# Review of a minibinder against a Parcubacteria four-helix bundle protein

The binder covered a mostly helical surface on a four-helix bundle protein from the Parcubacteria group. Stretches near both ends of the target chain formed this surface, a nonpolar patch of alanine, leucine and proline bordered by polar and charged side chains.

Target sequence: MIKDVTDLHVYQRSMALILPMKRLVSLLPKNEYTMRDQCTKTMYRIPATIAEGWGKKHSEKEFKRFLEMALGSSDEIITHVRMVNICKFSRVKPETCDALIREYKIVSKELTNLIKKWKNFQ

Starting binder, 64 residues: MVNFDDEATTEIIISKIRYYINQGYSKEKAKSILSVRKDDDDEEMKEYYKYAIKLLDKIYEEAQ

Modelled complex:
Amino acid sequence: MIKDVTDLHVYQRSMALILPMKRLVSLLPKNEYTMRDQCTKTMYRIPATIAEGWGKKHSEKEFKRFLEMALGSSDEIITHVRMVNICKFSRVKPETCDALIREYKIVSKELTNLIKKWKNFQ
Amino acid sequence: MVNFDDEATTEIIISKIRYYINQGYSKEKAKSILSVRKDDDDEEMKEYYKYAIKLLDKIYEEAQ
Repeated sequence: MIKDVTDLHVYQRSMALILPMKRLVSLLPKNEYTMRDQCTKTMYRIPATIAEGWGKKHSEKEFKRFLEMALGSSDEIITHVRMVNICKFSRVKPETCDALIREYKIVSKELTNLIKKWKNFQ
Repeated sequence: MVNFDDEATTEIIISKIRYYINQGYSKEKAKSILSVRKDDDDEEMKEYYKYAIKLLDKIYEEAQ
């Protein structure tokens, strides 16, 4: 049924959020080096970690371990967006932060469900 | 209330849909990815998905 990591819905959800997150980062002040860097690294790490786990799916335990790391990164970027929202940057709308937080909560929920229910198919 | 027709939410949903189009996904595959199946959905999430699917149908029609 699932033949490639690109068929995994949570992978595609996390990939689809890259451009909206990059747009948010582009609205942060250029001197916010740490915030820009942390958001960027974390947004890329989510789908990358899922894909790495997929490469180890022979071991159900290893795949779930990588999904748990991706879940941690998804929860981390939610916090990063909350920090962005607290700072009240003039070019950043609160609604944008709220919408992105909603999107990553969906990613986190799907990762949680996948971790609980994943079984290797034989 | 979650206002899923606000500008920010709409821009993000459109960006996701365009990503799926760029991946070459059929409308049906994109709908499958957009829909959260058999999760414990609250009413807010149901309305969000209904709006997102409406946008998906419109954008796929425009993409021909």

All structures and binding outcomes below came from computational prediction, and none was measured. Each mutant was made from the template, meaning the best design at that point. Residues belong to the binder unless identified as the target's.

1. The first mutant had methionine in place of Ile12, phenylalanine in place of Tyr20 and alanine in place of Asp41. In helix 1, Ile12 had nestled among target Pro20, Ala99, Leu100 and Glu103, and Tyr20 against target Ala16. Loop residue Asp41 had grazed target Lys109. The predicted effect was strongly negative, with no reliable binding arrangement. Losing isoleucine's branched shape may have mattered, but that change was not isolated.

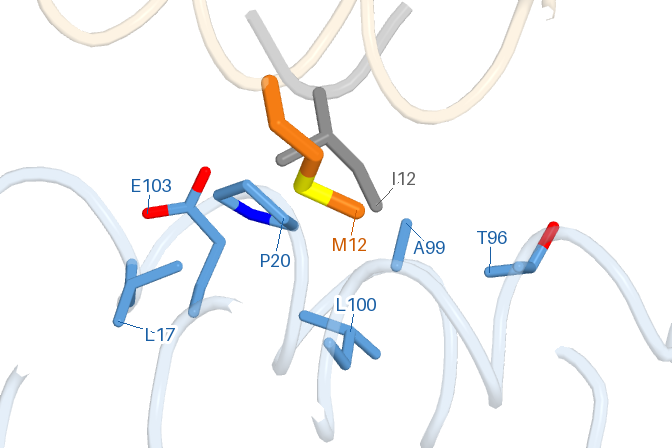
Methionine (new side chain, orange) in place of Ile12 (old, gray), with target residues (blue) including Pro20, Ala99 and Leu100. Here and below, any dashes link polar atoms that lie close in one sampled model; the text goes by what most predictions agree on, which may be fewer bonds.

2. Tyrosine went in place of Lys16, a helix 1 residue that had touched target Ala16 and Leu17 and formed a salt bridge with target Glu103. This was predicted to be deleterious. Tyrosine kept only the alanine contact, and Tyr19 lost its hydrogen bond to target Gln12, suggesting that the ring disturbed its neighbors.

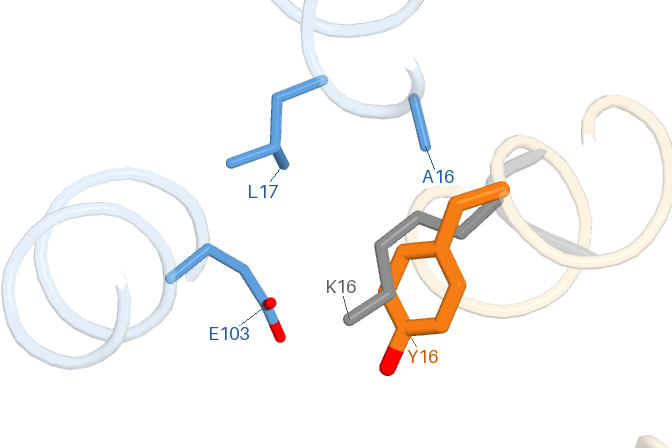
Tyrosine in place of Lys16, with target Ala16, Leu17 and Glu103.

3. This mutant combined serine in place of Asp6, methionine in place of Ile12 and glutamate in place of Asp42. Ile12 had occupied the nonpolar patch, while neither loop aspartate had a lasting target contact. The combination was predicted to be strongly deleterious, and the binder could not be placed reliably. Methionine, shared with mutant 1, was the likeliest cause, though unproven.

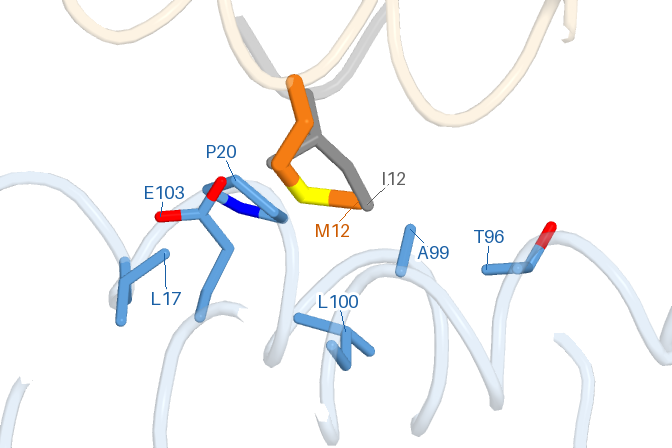
Methionine in place of Ile12, with target Pro20, Ala99, Leu100 and Glu103.

4. Isoleucine went in place of Val2, lysine in place of Val36 and arginine in place of Tyr51. Loop residue Val2 had brushed target Arg102, Val36 in helix 2 had brushed target Arg13 and Ile106, and Tyr51 in helix 3 had no regular target partner. The predicted effect was strongly negative. No dependable complex emerged, and the effects of the substitutions could not be separated.

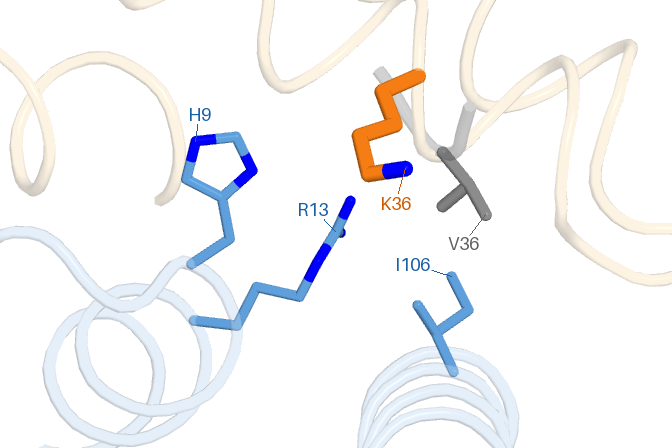
Lysine in place of Val36, overlaid on the earlier pose, with target His9, Arg13 and Ile106.

5. Serine went in place of Tyr25, a loop residue that had hydrogen-bonded to target Gln12 and the backbone of target Thr6. The substitution was predicted to be neutral, and the template stayed. Serine made no lasting target contact, so the tyrosine's bonds appeared dispensable here.

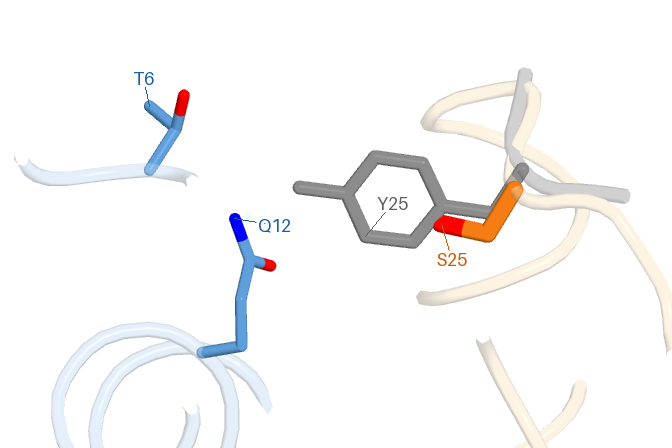
Serine in place of Tyr25, with target Thr6 and Gln12.

6. Lysine in place of Val36 was tested alone, at the light contact with target Arg13 and Ile106. Its predicted effect was strongly negative, leaving no credible complex, so it could have accounted for mutant 4. A long, positive side chain probably fitted poorly beside the target's arginine.

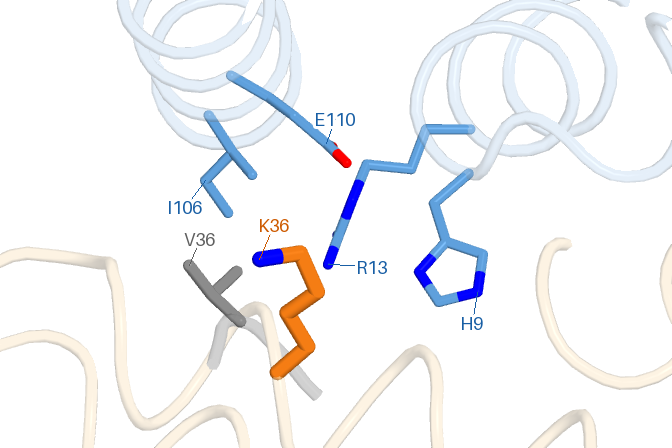
Lysine in place of Val36, overlaid on the earlier pose, with target His9, Arg13, Ile106 and Glu110.

7. Next came glutamate in place of Lys16, phenylalanine in place of Tyr20 and alanine in place of Asp41. Lys16 had paired with target Glu103 and, like Tyr20, touched target Ala16, while Asp41 had grazed target Lys109. The set was predicted to be beneficial and became the template. The binder shifted, with Glu16 against target Ala16, Phe20 against target Gln12 and Ala41 out of contact. Glu11 gained a salt bridge to target Arg23, and Ser15 a hydrogen bond to the backbone of target Ala16. This seating may have outweighed the lost lysine salt bridge, but no single substitution could be credited.

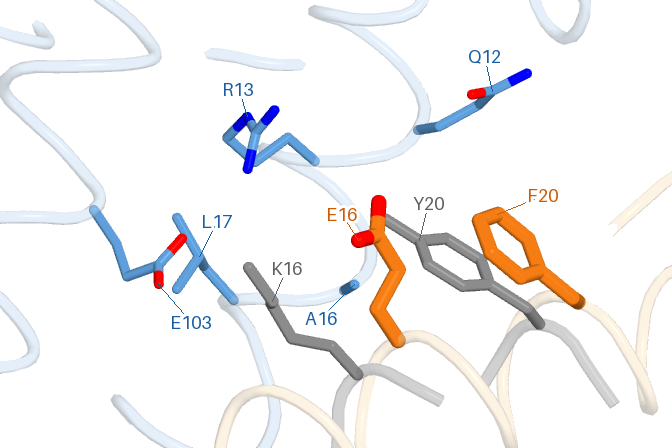
Glutamate in place of Lys16 and phenylalanine in place of Tyr20, with target Gln12, Ala16 and Glu103.

8. Glutamate went in place of Asp42, which had no persistent target contact from its loop. The predicted effect was positive, and the substitution was carried forward. Glu42 formed a salt bridge with target Lys109, probably because the extra methylene brought the charge within reach.

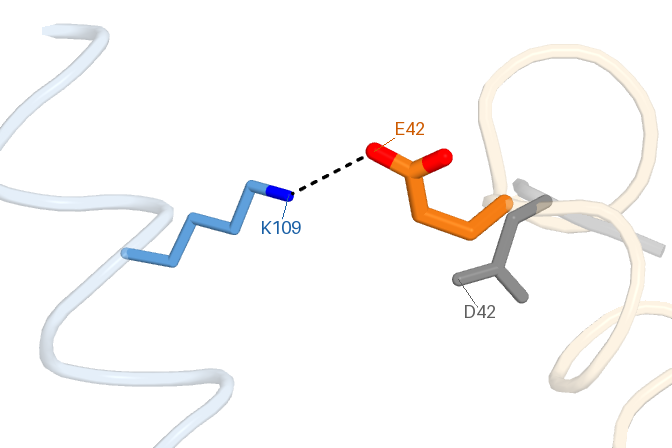
Glutamate in place of Asp42, with target Lys109.

9. Histidine went in place of Tyr19, whose ring had extended from helix 1 across target Gln12, Met15 and Ala16. This was predicted to be strongly deleterious. No reliable placement remained, perhaps because the smaller, more polar ring could not cover that surface.

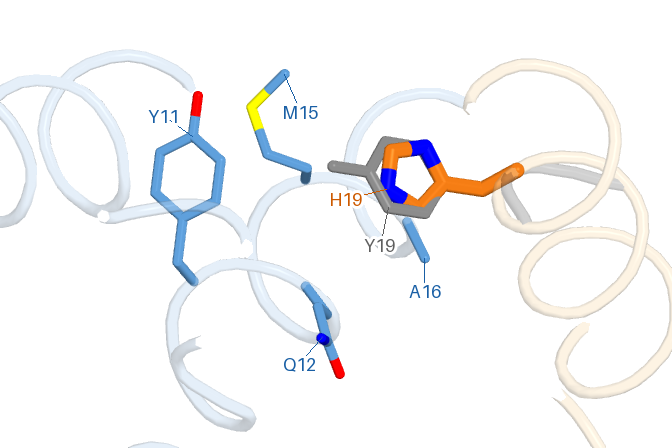
Histidine in place of Tyr19, overlaid on the earlier pose, with target Gln12, Met15 and Ala16.

10. This mutant carried leucine in place of Ile14, glutamate in place of Tyr19 and phenylalanine in place of Met45. Ile14 in helix 1 had no regular target partner, Tyr19 had covered target Gln12, Met15 and Ala16, and Met45 in helix 3 had skimmed target Ile106. The predicted effect was strongly negative, with no trustworthy complex. Given mutant 9, losing Tyr19 was a plausible cause, though the others could have contributed.

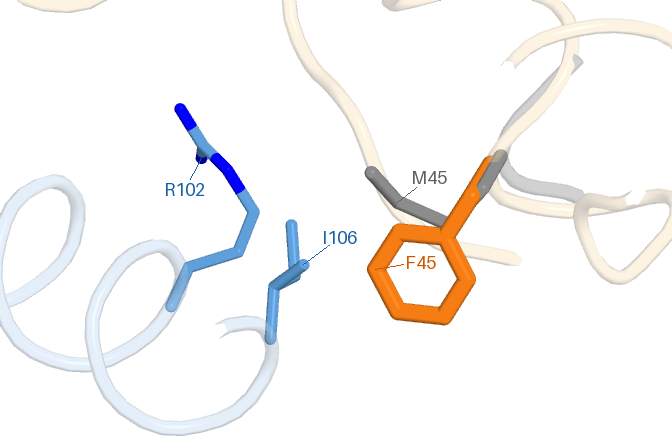
Phenylalanine in place of Met45, overlaid on the earlier pose, with target Arg102 and Ile106.

11. Tyrosine went in place of Glu16, which had rested on target Ala16. The predicted effect was negative. The ring touched target Arg13, Ala16, Leu17 and Glu103, hydrogen-bonding to the last, but Ser15 and Arg37 lost hydrogen bonds to target Ala16 and His9, respectively. As in mutant 2, bulk here seemed to compromise other contacts.

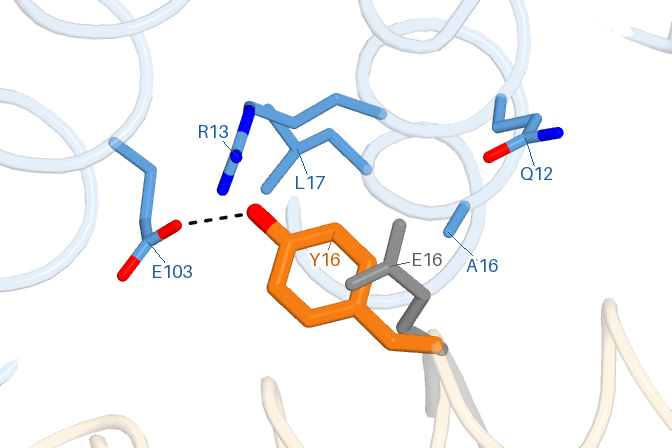
Tyrosine in place of Glu16, with target Arg13, Ala16, Leu17 and Glu103.

12. Glutamine went in place of Tyr48, which had hydrogen-bonded from helix 3 to target Glu103. The mutant was predicted to be strongly deleterious. Glutamine only grazed target Arg102 and Glu103, and was probably too short to keep the bond.

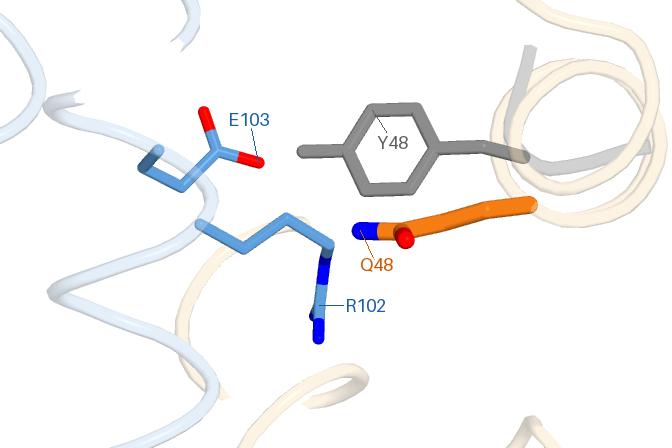
Glutamine in place of Tyr48, with target Arg102 and Glu103.

13. Histidine in place of Tyr48 put a different ring at the same contact with target Glu103. A strongly negative effect was predicted. Histidine had no lasting target contact, and new salt bridges elsewhere did not compensate. The position apparently needed tyrosine's reach and hydroxyl.

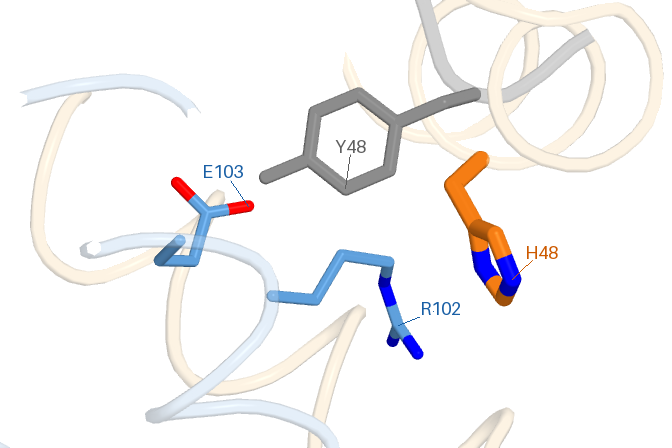
Histidine in place of Tyr48, with target Arg102 and Glu103.

14. Tryptophan went in place of Phe20, which had leaned on target Gln12. It was predicted to be neutral and was not kept. Tryptophan hydrogen-bonded to that glutamine while Arg37 lost its bonds to target His9 and Gln12, possibly an even trade.

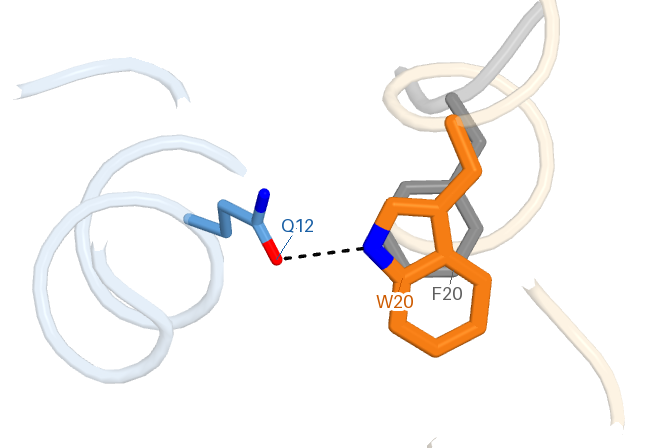
Tryptophan in place of Phe20, with target Gln12.

15. This mutant had glutamine in place of Glu16 and, in helix 2, valine in place of Ile33 and alanine in place of Lys38. Glu16 had touched target Ala16, Ile33 had touched target His9, and Lys38 had no steady target partner. The set was predicted to be beneficial and became the template. Contacts at these positions were unchanged, but Ala8 gained contact with target Thr96, Ile12 reached target Leu17, and Tyr19 hydrogen-bonded to the backbone of target Thr6. Helix 1 may have settled better, though the responsible substitution remained unknown.

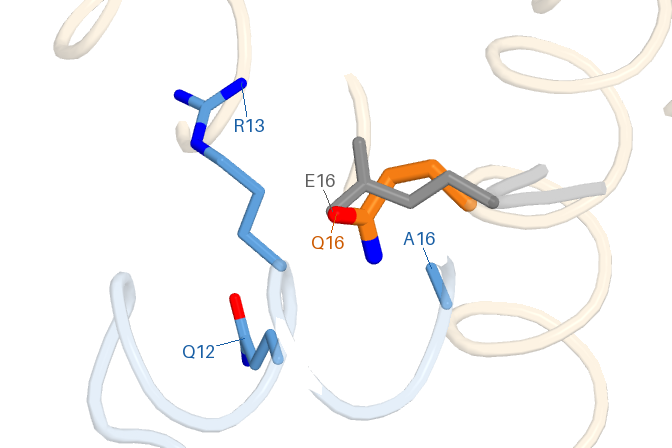
Glutamine in place of Glu16, with target Gln12, Arg13 and Ala16.

16. Asparagine went in place of Glu7, histidine in place of Gln23 and tyrosine in place of Arg37. In helix 1, Glu7 had formed a salt bridge with target Lys93, and Gln23 a hydrogen bond with target Thr6. Arg37 in helix 2 had bonded to target Gln12 and lain against target Arg13. The predicted effect was strongly negative, leaving the binder's position uncertain. Disruption of any of these polar contacts could have been responsible.

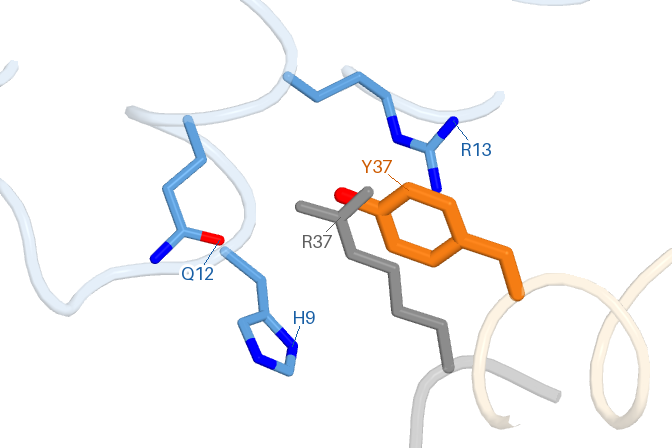
Tyrosine in place of Arg37, with target His9, Gln12 and Arg13.

17. Lysine went in place of Arg37, which had hydrogen-bonded to target Gln12 beside the like charge of target Arg13. This was predicted to be strongly deleterious, and no reliable complex was found. Since the charge was preserved, arginine's flat guanidinium group probably supplied packing and hydrogen bonding that lysine could not.

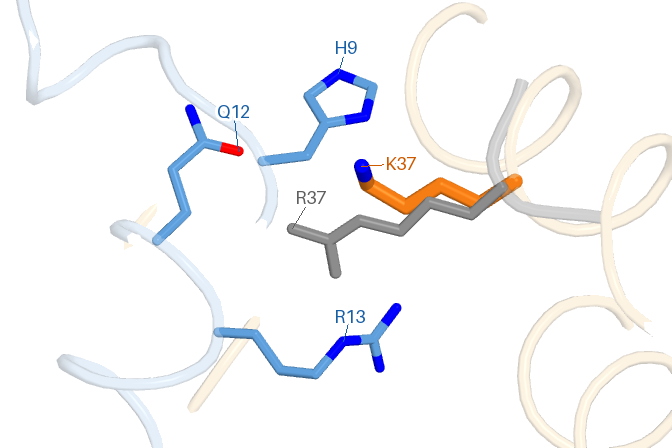
Lysine in place of Arg37, overlaid on the earlier pose, with target His9, Gln12 and Arg13.

The best design was mutant 15, with a strongly positive predicted effect relative to the start. It differed from the start by carrying Gln16, Phe20, Val33, Ala38, Ala41 and Glu42.

Final binder: MVNFDDEATTEIIISQIRYFINQGYSKEKAKSVLSVRADDAEEEMKEYYKYAIKLLDKIYEEAQ

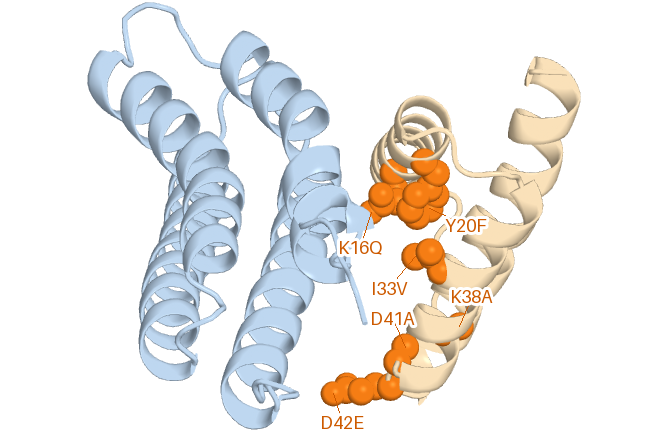
The final complex, with the target pale blue, the binder pale orange and side chains that differ from the start as orange spheres.

The predictions favored a binder with branched, nonpolar Ile12 on the patch around target Pro20, Ala99 and Leu100, although that position was never changed alone. Single substitutions gave firmer support to the large ring of Tyr19 over target Gln12 and Met15, the guanidinium of Arg37 at target Gln12 and Arg13, the hydroxyl of Tyr48 at target Glu103, and the longer acid Glu42 at target Lys109. Glutamate or glutamine suited position 16, while position 20 tolerated tryptophan and position 25 serine. The predictions argued against tyrosine at 16, lysine at 36, and shorter replacements at 19, 37 or 48, even those that kept a ring or a charge.